Binding a helix and a cluster of loops on mitochondrial inner membrane protease subunit 2

A surface that mixes hydrocarbon with charge poses a double problem: a partner must cover the nonpolar patches without stranding polar groups away from water. The site studied here, on mitochondrial inner membrane protease subunit 2 from Rhabditomorpha, combined a largely nonpolar helix with proline-rich loops bearing charged side chains and exposed backbone. All structures and outcomes described here were model predictions, and none came from experiment.

The target sequence, possibly one domain of the protein, was: MLRFTVRMASSACVAVTMFDVVGHPAVVTGASMAPTLEGSDARWWHRDLVWLTPWGTHKPRVGDVITFVSPREPDKIHIKRVTAVEGEIVRPKHRNELLLVPKGCCWMESDNPVNANDSNIYGPVSRGLMKNRATHVIWPPSRWQRL

The starting design, a 94-residue minibinder, was: KIIIIINIIIQLRRIIKYYEKPEEDMEQWLYPYVEWQAEKPKKKGTNKRTYRRYVKRVKRKAKKTIREIKRKKRKKIKKLIIILIISIILLIII

Predicted complex (target, then binder):
Amino acid sequence: MLRFTVRMASSACVAVTMFDVVGHPAVVTGASMAPTLEGSDARWWHRDLVWLTPWGTHKPRVGDVITFVSPREPDKIHIKRVTAVEGEIVRPKHRNELLLVPKGCCWMESDNPVNANDSNIYGPVSRGLMKNRATHVIWPPSRWQRL
Amino acid sequence: KIIIIINIIIQLRRIIKYYEKPEEDMEQWLYPYVEWQAEKPKKKGTNKRTYRRYVKRVKRKAKKTIREIKRKKRKKIKKLIIILIISIILLIII
């Protein structure tokens, strides 16, 4: 009994640590990353499940899909694609000006162009706001893909 | 036993990493964010007082976001420390 309890507790501690280091699954909500990610279906089991990892948010690359804290709404998490990194020049939608992405920031855009609430609206996003990188769509199996 | 020792090492590295990293990046972000948010009123020729209030409000919101991230970080560090202590106790028992 005691030995079994100690083994279960040890396994739980190892599992929690591995889960925290390697990453975790998350369900996509919303349509901002359509058609890449499906999250707008009312039936939760039809939504895409992605794998989020803390690795890679320190040095984001163009094309990475990253979750970050909303600059305007600190209680909300956004998931967007990096389209430019620090030192690159972008032309924001709805503006006629070129903008240099500031040091320590990235330009984040939705894959879905409809009513996008991304950097075109709230500006560059700091690496400090970034939480995780989405690496794969892991469910449903028919949509399994590397991001 | 070896697995638990590896787990403790990983936990220590993560605690150290959380202490080091993101506060510098957030301070660097505040100024560009305020500029981006302020450009629309600035172009409309908004009067100085209204503009200053808007900028102050944007700064306050950004600082609130930074404070929430720091709070969540501290909470996660406490959780990691608890797991570390439990892992050490289990190592001693085994």

The binder's first and fourth helices lay against the target's N-terminal helix. Its second helix crossed the loops, placing Trp36 among target residues Pro92, Arg95, Leu99, Trp107 and Tyr122. Each new design was made by substitution in the best binder so far, the current lead, and compared with it.

Binding was evaluated for T65E with E68D, which was predicted to hurt it, and the starting design remained the lead. Binder residues Thr65 and Glu68 had both rested on target Pro74, with Glu68 close to the like charge of target Asp75. No reliable pose emerged for the variant, although adding another carboxylate near that aspartate was a plausible liability.

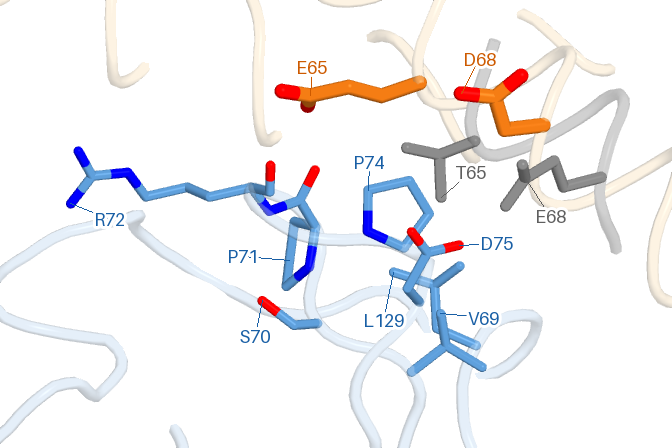
T65E and E68D near target Pro71, Arg72, Pro74 and Asp75, with old side chains in gray, new ones in orange and target residues in blue. These views use one predicted model apiece and draw its polar contacts as dashes; the discussion ignores those that don't recur across predictions.

The next design modeled R14E, D25Y and W36D, and they appeared to impair binding, so none was kept. In the binder, Arg14 had hydrogen-bonded to the backbone of target Asp20, Asp25 had paired with target Arg127, and Trp36 had filled a broad pocket. The variant could not be placed with confidence. Trading a large indole for a small, water-seeking carboxylate was a likely cause, though the other substitutions also removed interacting groups.

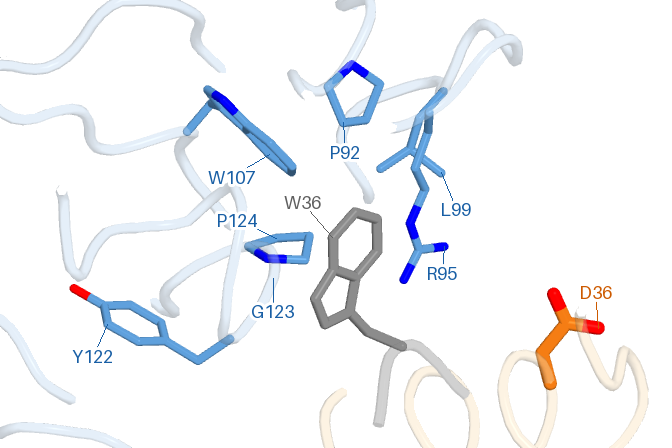
W36D, laid onto the earlier design's pose, among target Pro92, Arg95, Leu99, Trp107 and Tyr122.

The predicted effect of Y33H with T65N, judged against the current lead, was an improvement, and both were carried forward. Tyr33 had only grazed target Pro71, Arg72 and Tyr122, whereas the smaller histidine settled against them and hydrogen-bonded to the Tyr122 backbone. Asn65 kept threonine's contact with target Pro74 and added a hydrogen bond to the backbone of target Pro71. Either closer fit may have outweighed the accompanying loss of binder Asp25's polar contacts.

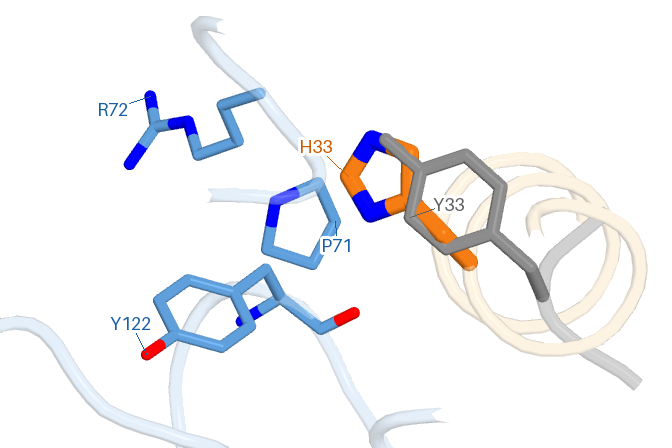
Y33H beside target Pro71, Arg72 and Tyr122.

For Q37M with I93L, the prediction was improved binding, and this design became the lead. The substituted residues explained little: Met37 merely brushed target Ile121, as the glutamine had in the preceding lead, and Leu93 touched target Val6 less than isoleucine had. The gain may have come from small shifts elsewhere, since binder Asn65 now bonded to the backbone of target Arg72, Trp36 packed against target Asn120, and Leu90 reached target Val6.

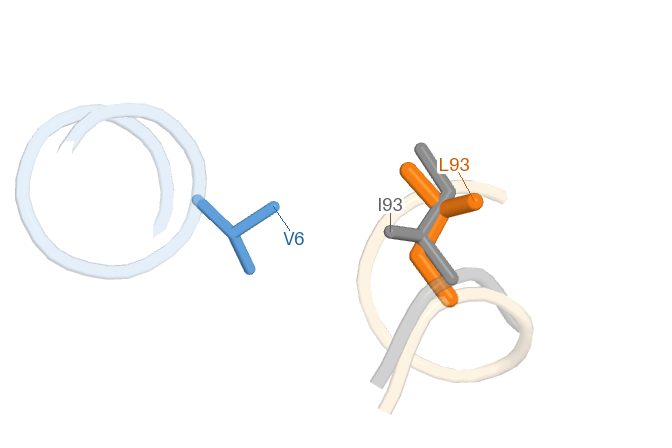
I93L beside target Val6.

When the K17E and S87I variant was set against the current lead, its computed binding was inferior, and it was set aside. Binder position 17 held no lasting contact with either charge. Ile87 packed against target Cys13, which serine had scarcely reached, but binder Ile4 lost its contact with target Ser10. An added nonpolar contact thus did not guarantee a gain, and the cause of the decline remained unclear.

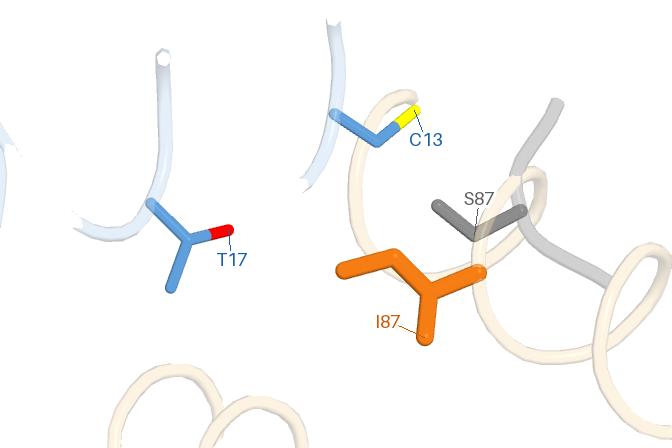
S87I near target Cys13 and Thr17.

Engineered into the current lead, I3E and I86L were predicted to loosen binding greatly, and both were dropped. Binder Ile3 had lain against target Val14, while Ile86 had only skimmed target Cys13. The variant had no dependable pose. A carboxylate facing a valine would give up water without finding a partner, making I3E the more natural suspect, but it was not tested alone.

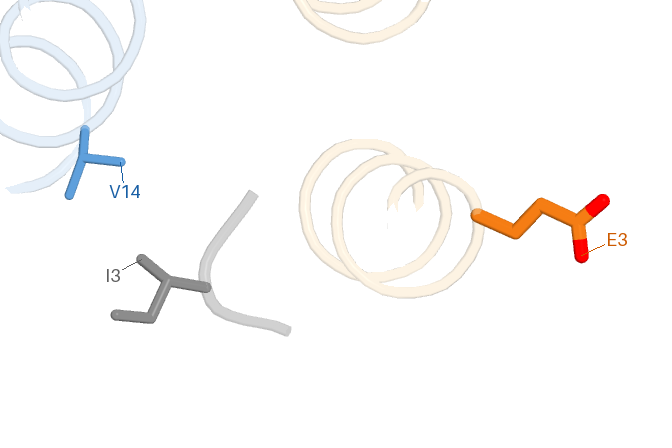
I3E, laid onto the earlier design's pose, beside target Val14.

Binding was next evaluated for L30R with K72A, which was predicted to hurt it severely, so the lead stood. Binder Leu30 had covered target Pro71, and Lys72 had formed a salt bridge with target Asp75 and a hydrogen bond to the backbone of target Pro74. No trustworthy pose was obtained. The design both put a charge at a nonpolar contact and removed an ion pair, and this result could not separate the two.

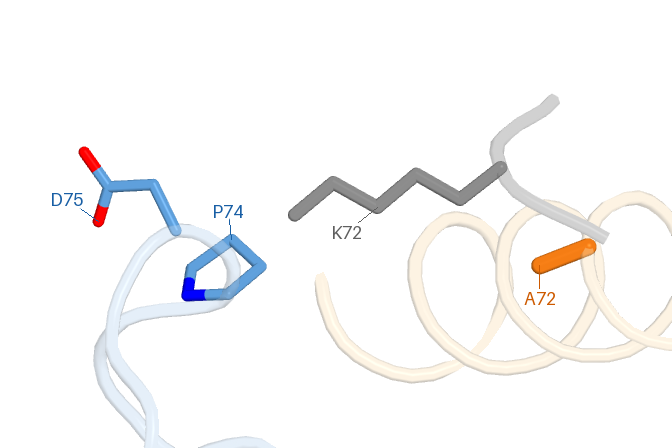
K72A near target Pro74 and Asp75.

Modeled together, E68Q, L80K and L90D appeared to enhance binding, and all three were carried forward. Gln68 stayed on target Pro74 and replaced the repulsion from target Asp75 with a hydrogen bond. Asp90 gave up leucine's contact with target Ala9 but still packed against target Val6 and Ser10, adding a hydrogen bond to that serine and a salt bridge to target Arg7. Lys80 made no stable contact where leucine had grazed target Asp20. Binder Ile83 and Ile86 also gained packing on the target helix. Better matching of charge at positions 68 and 90 was a reasonable explanation, though neither was isolated.

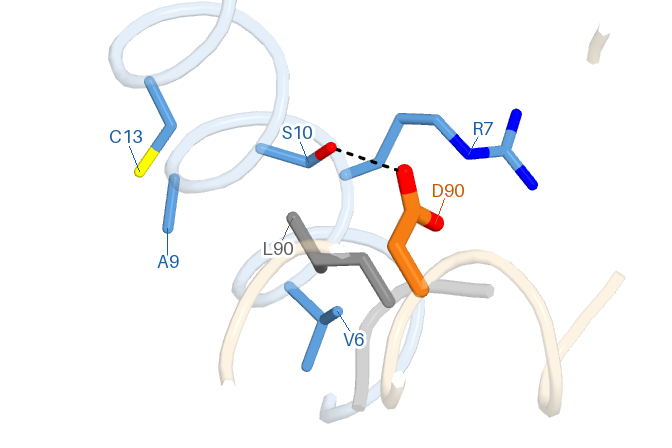
L90D among target Val6, Arg7, Ala9, Ser10 and Cys13.

The computed effect of P22D with M26L was a reduction in binding, and neither was retained. Neither binder position held a persistent target contact before or after. Binder Leu93, far along the chain, lost its packing against target Arg3, but the contacts offered no direct explanation.

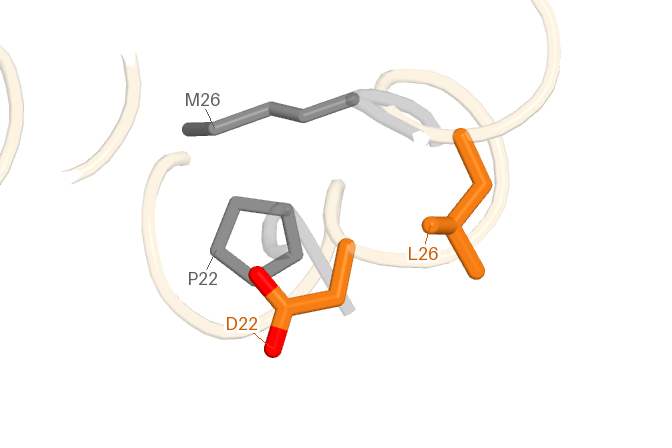
P22D and M26L, with no target residue close enough to be drawn.

For M26L with W36F, binding was predicted to be weakened, and the lead was unchanged. Position 26 again made no lasting contact. Phe36 occupied much the same pocket as tryptophan and kept the backbone hydrogen bond to target Arg95, but lost contact with target Pro124. Lacking the indole NH, it also made no hydrogen bond to the backbone of target Ile121. This suggested a preference for tryptophan, with the caveat that M26L had also been present in the previous, weaker design.

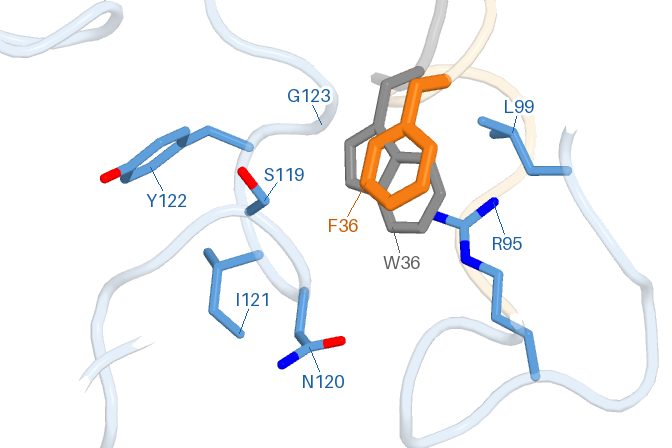
W36F among target Arg95, Leu99, Asn120, Ile121 and Tyr122.

Set against the current lead, the P32Q and Q68F variant was inferior in predicted binding and was discarded. Binder Pro32 had nested against target Cys105 and Pro124, whereas glutamine touched target Pro102 instead. Phe68 still covered target Pro74 but could not hydrogen-bond to target Asp75. The second helix also seemed to shift, as binder Leu30 left target Pro71 and Trp29 took its place.

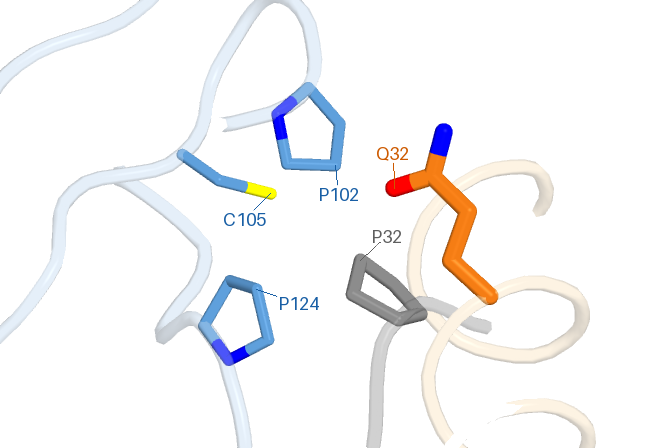
P32Q near target Pro102, Cys105 and Pro124.

Introduced into the current lead, P32H and I86L were predicted to loosen binding and were not kept. His32 also moved to target Pro102, with the same rearrangement of binder Trp29 and Leu30. This recurrence suggested that the compact proline helped to seat the second helix. Meanwhile, Leu86 touched only target Cys13, where the β-branched isoleucine had also reached target Ala9 and Ser10, so either substitution could have contributed.

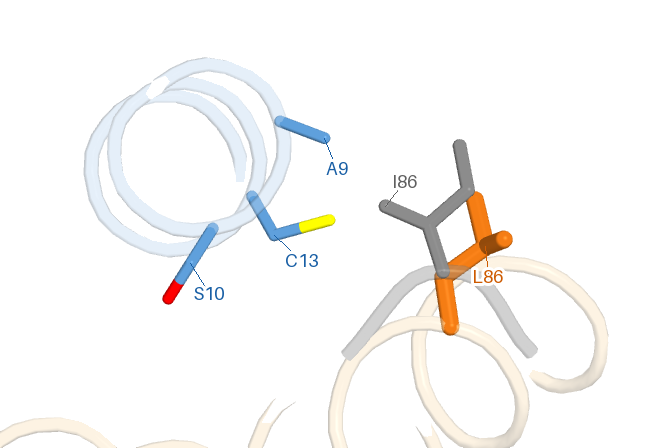
I86L beside target Ala9, Ser10 and Cys13.

Binding was evaluated for I3L with H33F, which was predicted neither to help nor to hurt appreciably, and the lead was retained. Leu3 made lighter contact with target Val14 than isoleucine had. Phe33 covered target Pro71, Arg72 and Tyr122 as histidine had, but without the backbone hydrogen bond. Unless the substitutions offset each other, a well-fitting ring mattered more at position 33 than that bond did.

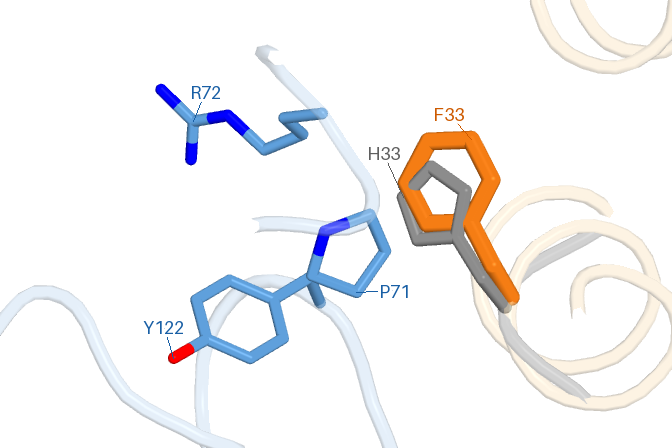
H33F against target Pro71, Arg72 and Tyr122.

The design modeling K72M and K79R appeared to leave binding essentially unaffected and was not adopted. Met72 only grazed target Pro74, giving up lysine's hydrogen bond and its salt bridge with target Asp75, while position 79 had no steady contact either way. That ion pair therefore seemed dispensable. The severe predicted loss seen earlier with L30R and K72A now pointed more toward L30R, although alanine also removes bulk that methionine retains.

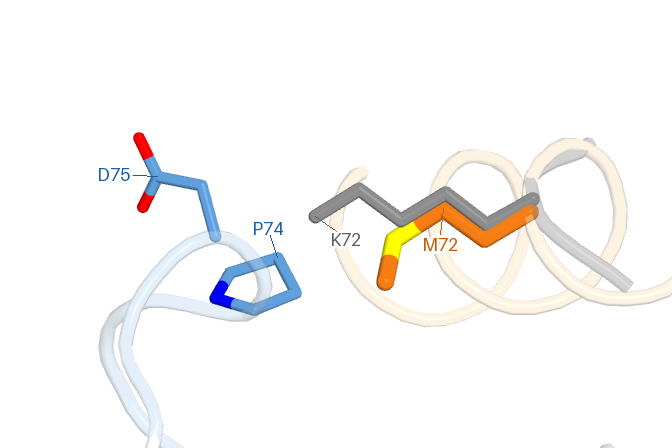
K72M near target Pro74 and Asp75.

Judged against the current lead, the predicted effect of N65L with I86F was a reduction, and both were rejected. Leu65 packed against target Arg72 and Pro74 but could not reproduce asparagine's hydrogen bonds to the loop backbone. Phe86 barely reached target Cys13 and lost isoleucine's contacts with target Ala9 and Ser10. Greater hydrophobic bulk apparently did not make up for polarity at one site or shape at the other.

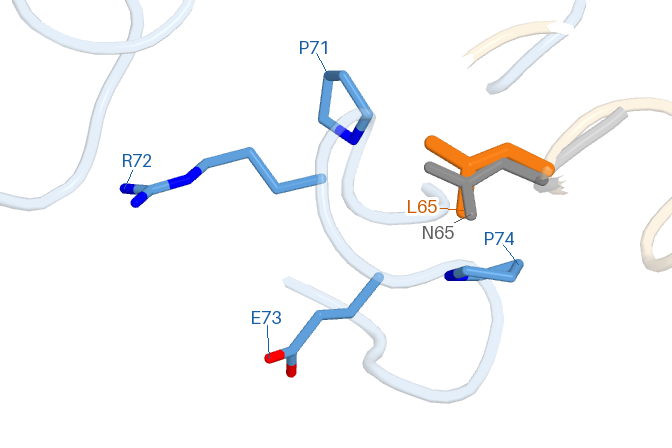
N65L beside target Pro71, Arg72, Glu73 and Pro74.

For K40N with I94N, the computed result was improved binding, and this design became the lead. Asn40 lay at the fringe of target Arg95, as lysine had, and Asn94 packed against target Arg7, as isoleucine had. Nearby, binder Glu39 gained a backbone hydrogen bond to target Arg95 and ceased to crowd the like charge of target Glu97. Binder Pro41 also packed against Arg95, and Leu93 reached target Leu2. Removing a positive charge near an arginine may have helped, but any benefit appeared mainly through neighboring residues.

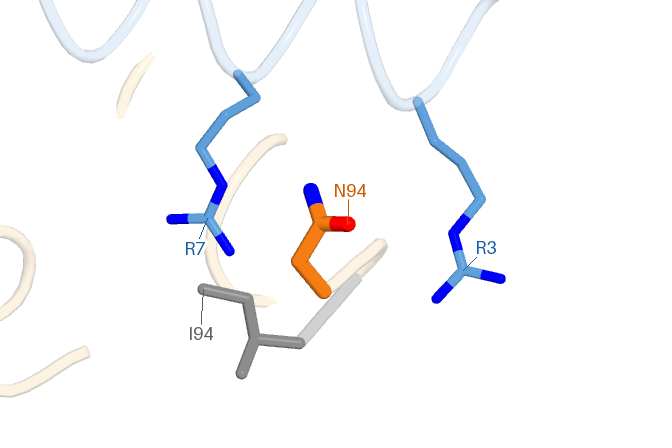
I94N near target Arg3 and Arg7.

The variant bearing W29F, N65Q and D90S was compared with the current lead, and its predicted binding was inferior, so it was set aside. Phe29 preserved tryptophan's packing on target Gly128 and Leu129. Gln65 kept the backbone hydrogen bonds, although binder His33 lost contact with target Arg72 and Ile69 with target Pro74, as had happened in the N65L design. Ser90 lost the salt bridge to target Arg7 and the hydrogen bond to target Ser10. That was the most evident cost, but a longer side chain at position 65 may also have displaced its neighbors.

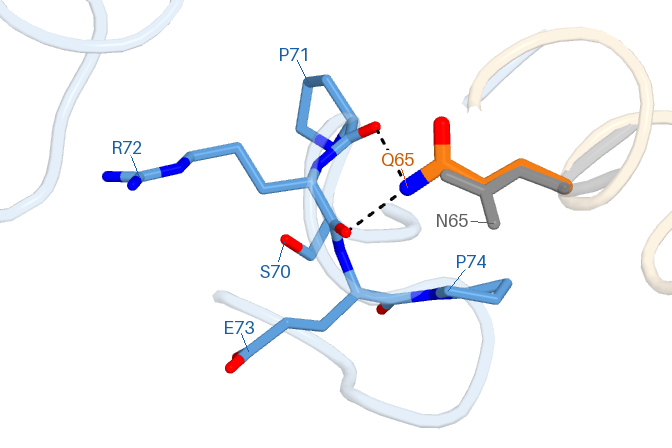
N65Q beside target Pro71, Arg72, Glu73 and Pro74.

Engineered into the current lead, K43Y and I83P were predicted to loosen binding and were not carried forward. Position 43 made no lasting contact before or after, and Pro83 still touched target Cys13. However, binder Asp90 lost its salt bridge to target Arg7 and Ile3 left target Val14, despite a new ion pair between binder Lys80 and target Asp20. Proline lacks the backbone NH that a helix needs, and it may have disturbed the fourth helix.

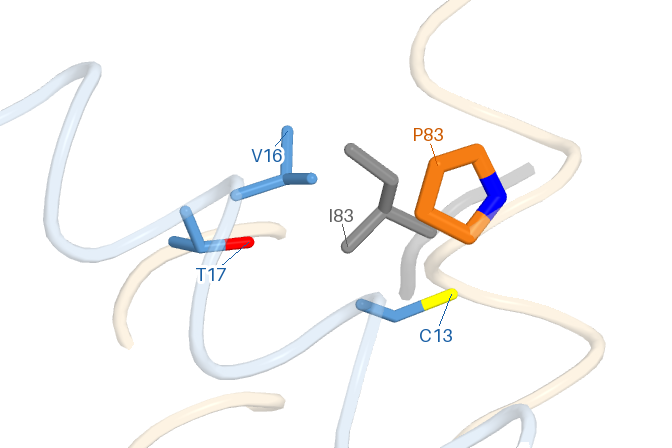
I83P near target Cys13, Val16 and Thr17.

The best design overall was therefore the lead that arose with K40N and I94N, which also carried Y33H, Q37M, T65N, E68Q, L80K, L90D and I93L. It had a confidently modeled interface and was predicted to bind far better than the starting design.

Its sequence was: KIIIIINIIIQLRRIIKYYEKPEEDMEQWLYPHVEWMAENPKKKGTNKRTYRRYVKRVKRKAKKNIRQIKRKKRKKIKKKIIILIISIIDLILN

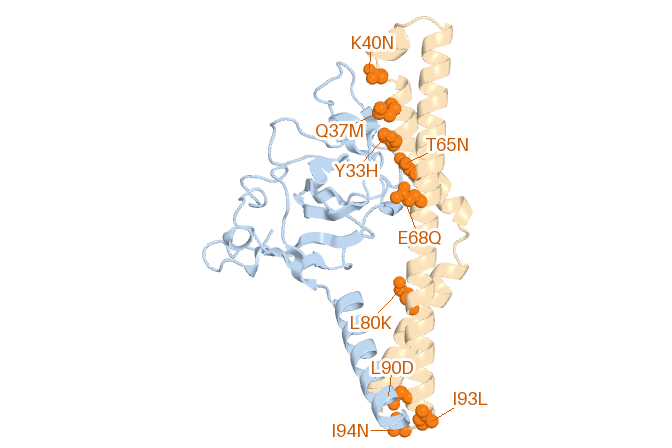
The whole final complex, with the target in pale blue, the binder in pale orange and side chains that differ from the start as orange spheres.

Since substitutions were tested in groups, the preferences at single positions remained inferences. On the second helix, the predictions favored Trp36 in the pocket formed by target Pro92, Arg95, Leu99, Trp107 and Tyr122. They supported it with a compact Pro32, a nonpolar Leu30 on target Pro71, and histidine or phenylalanine at position 33. Along the target loop from Pro71 to Asp75, they favored neutral amides on the binder: a short Asn65 for the backbone and Gln68 for the aspartate. The salt bridge from binder Lys72 appeared optional.

Against the target's N-terminal helix, the predictions favored aliphatic side chains at binder positions 3, 83 and 86, with isoleucine preferred at 86, and Asp90 where target Arg7 and Ser10 offered polar partners. Binder Asn7 and Gln11, never varied, hydrogen-bonded to target Thr17. The features to avoid, on these predictions, were charge at the nonpolar contacts of positions 3, 30 and 36, acidic residues near target Asp75, larger side chains at 32 and 65, and proline within the fourth helix.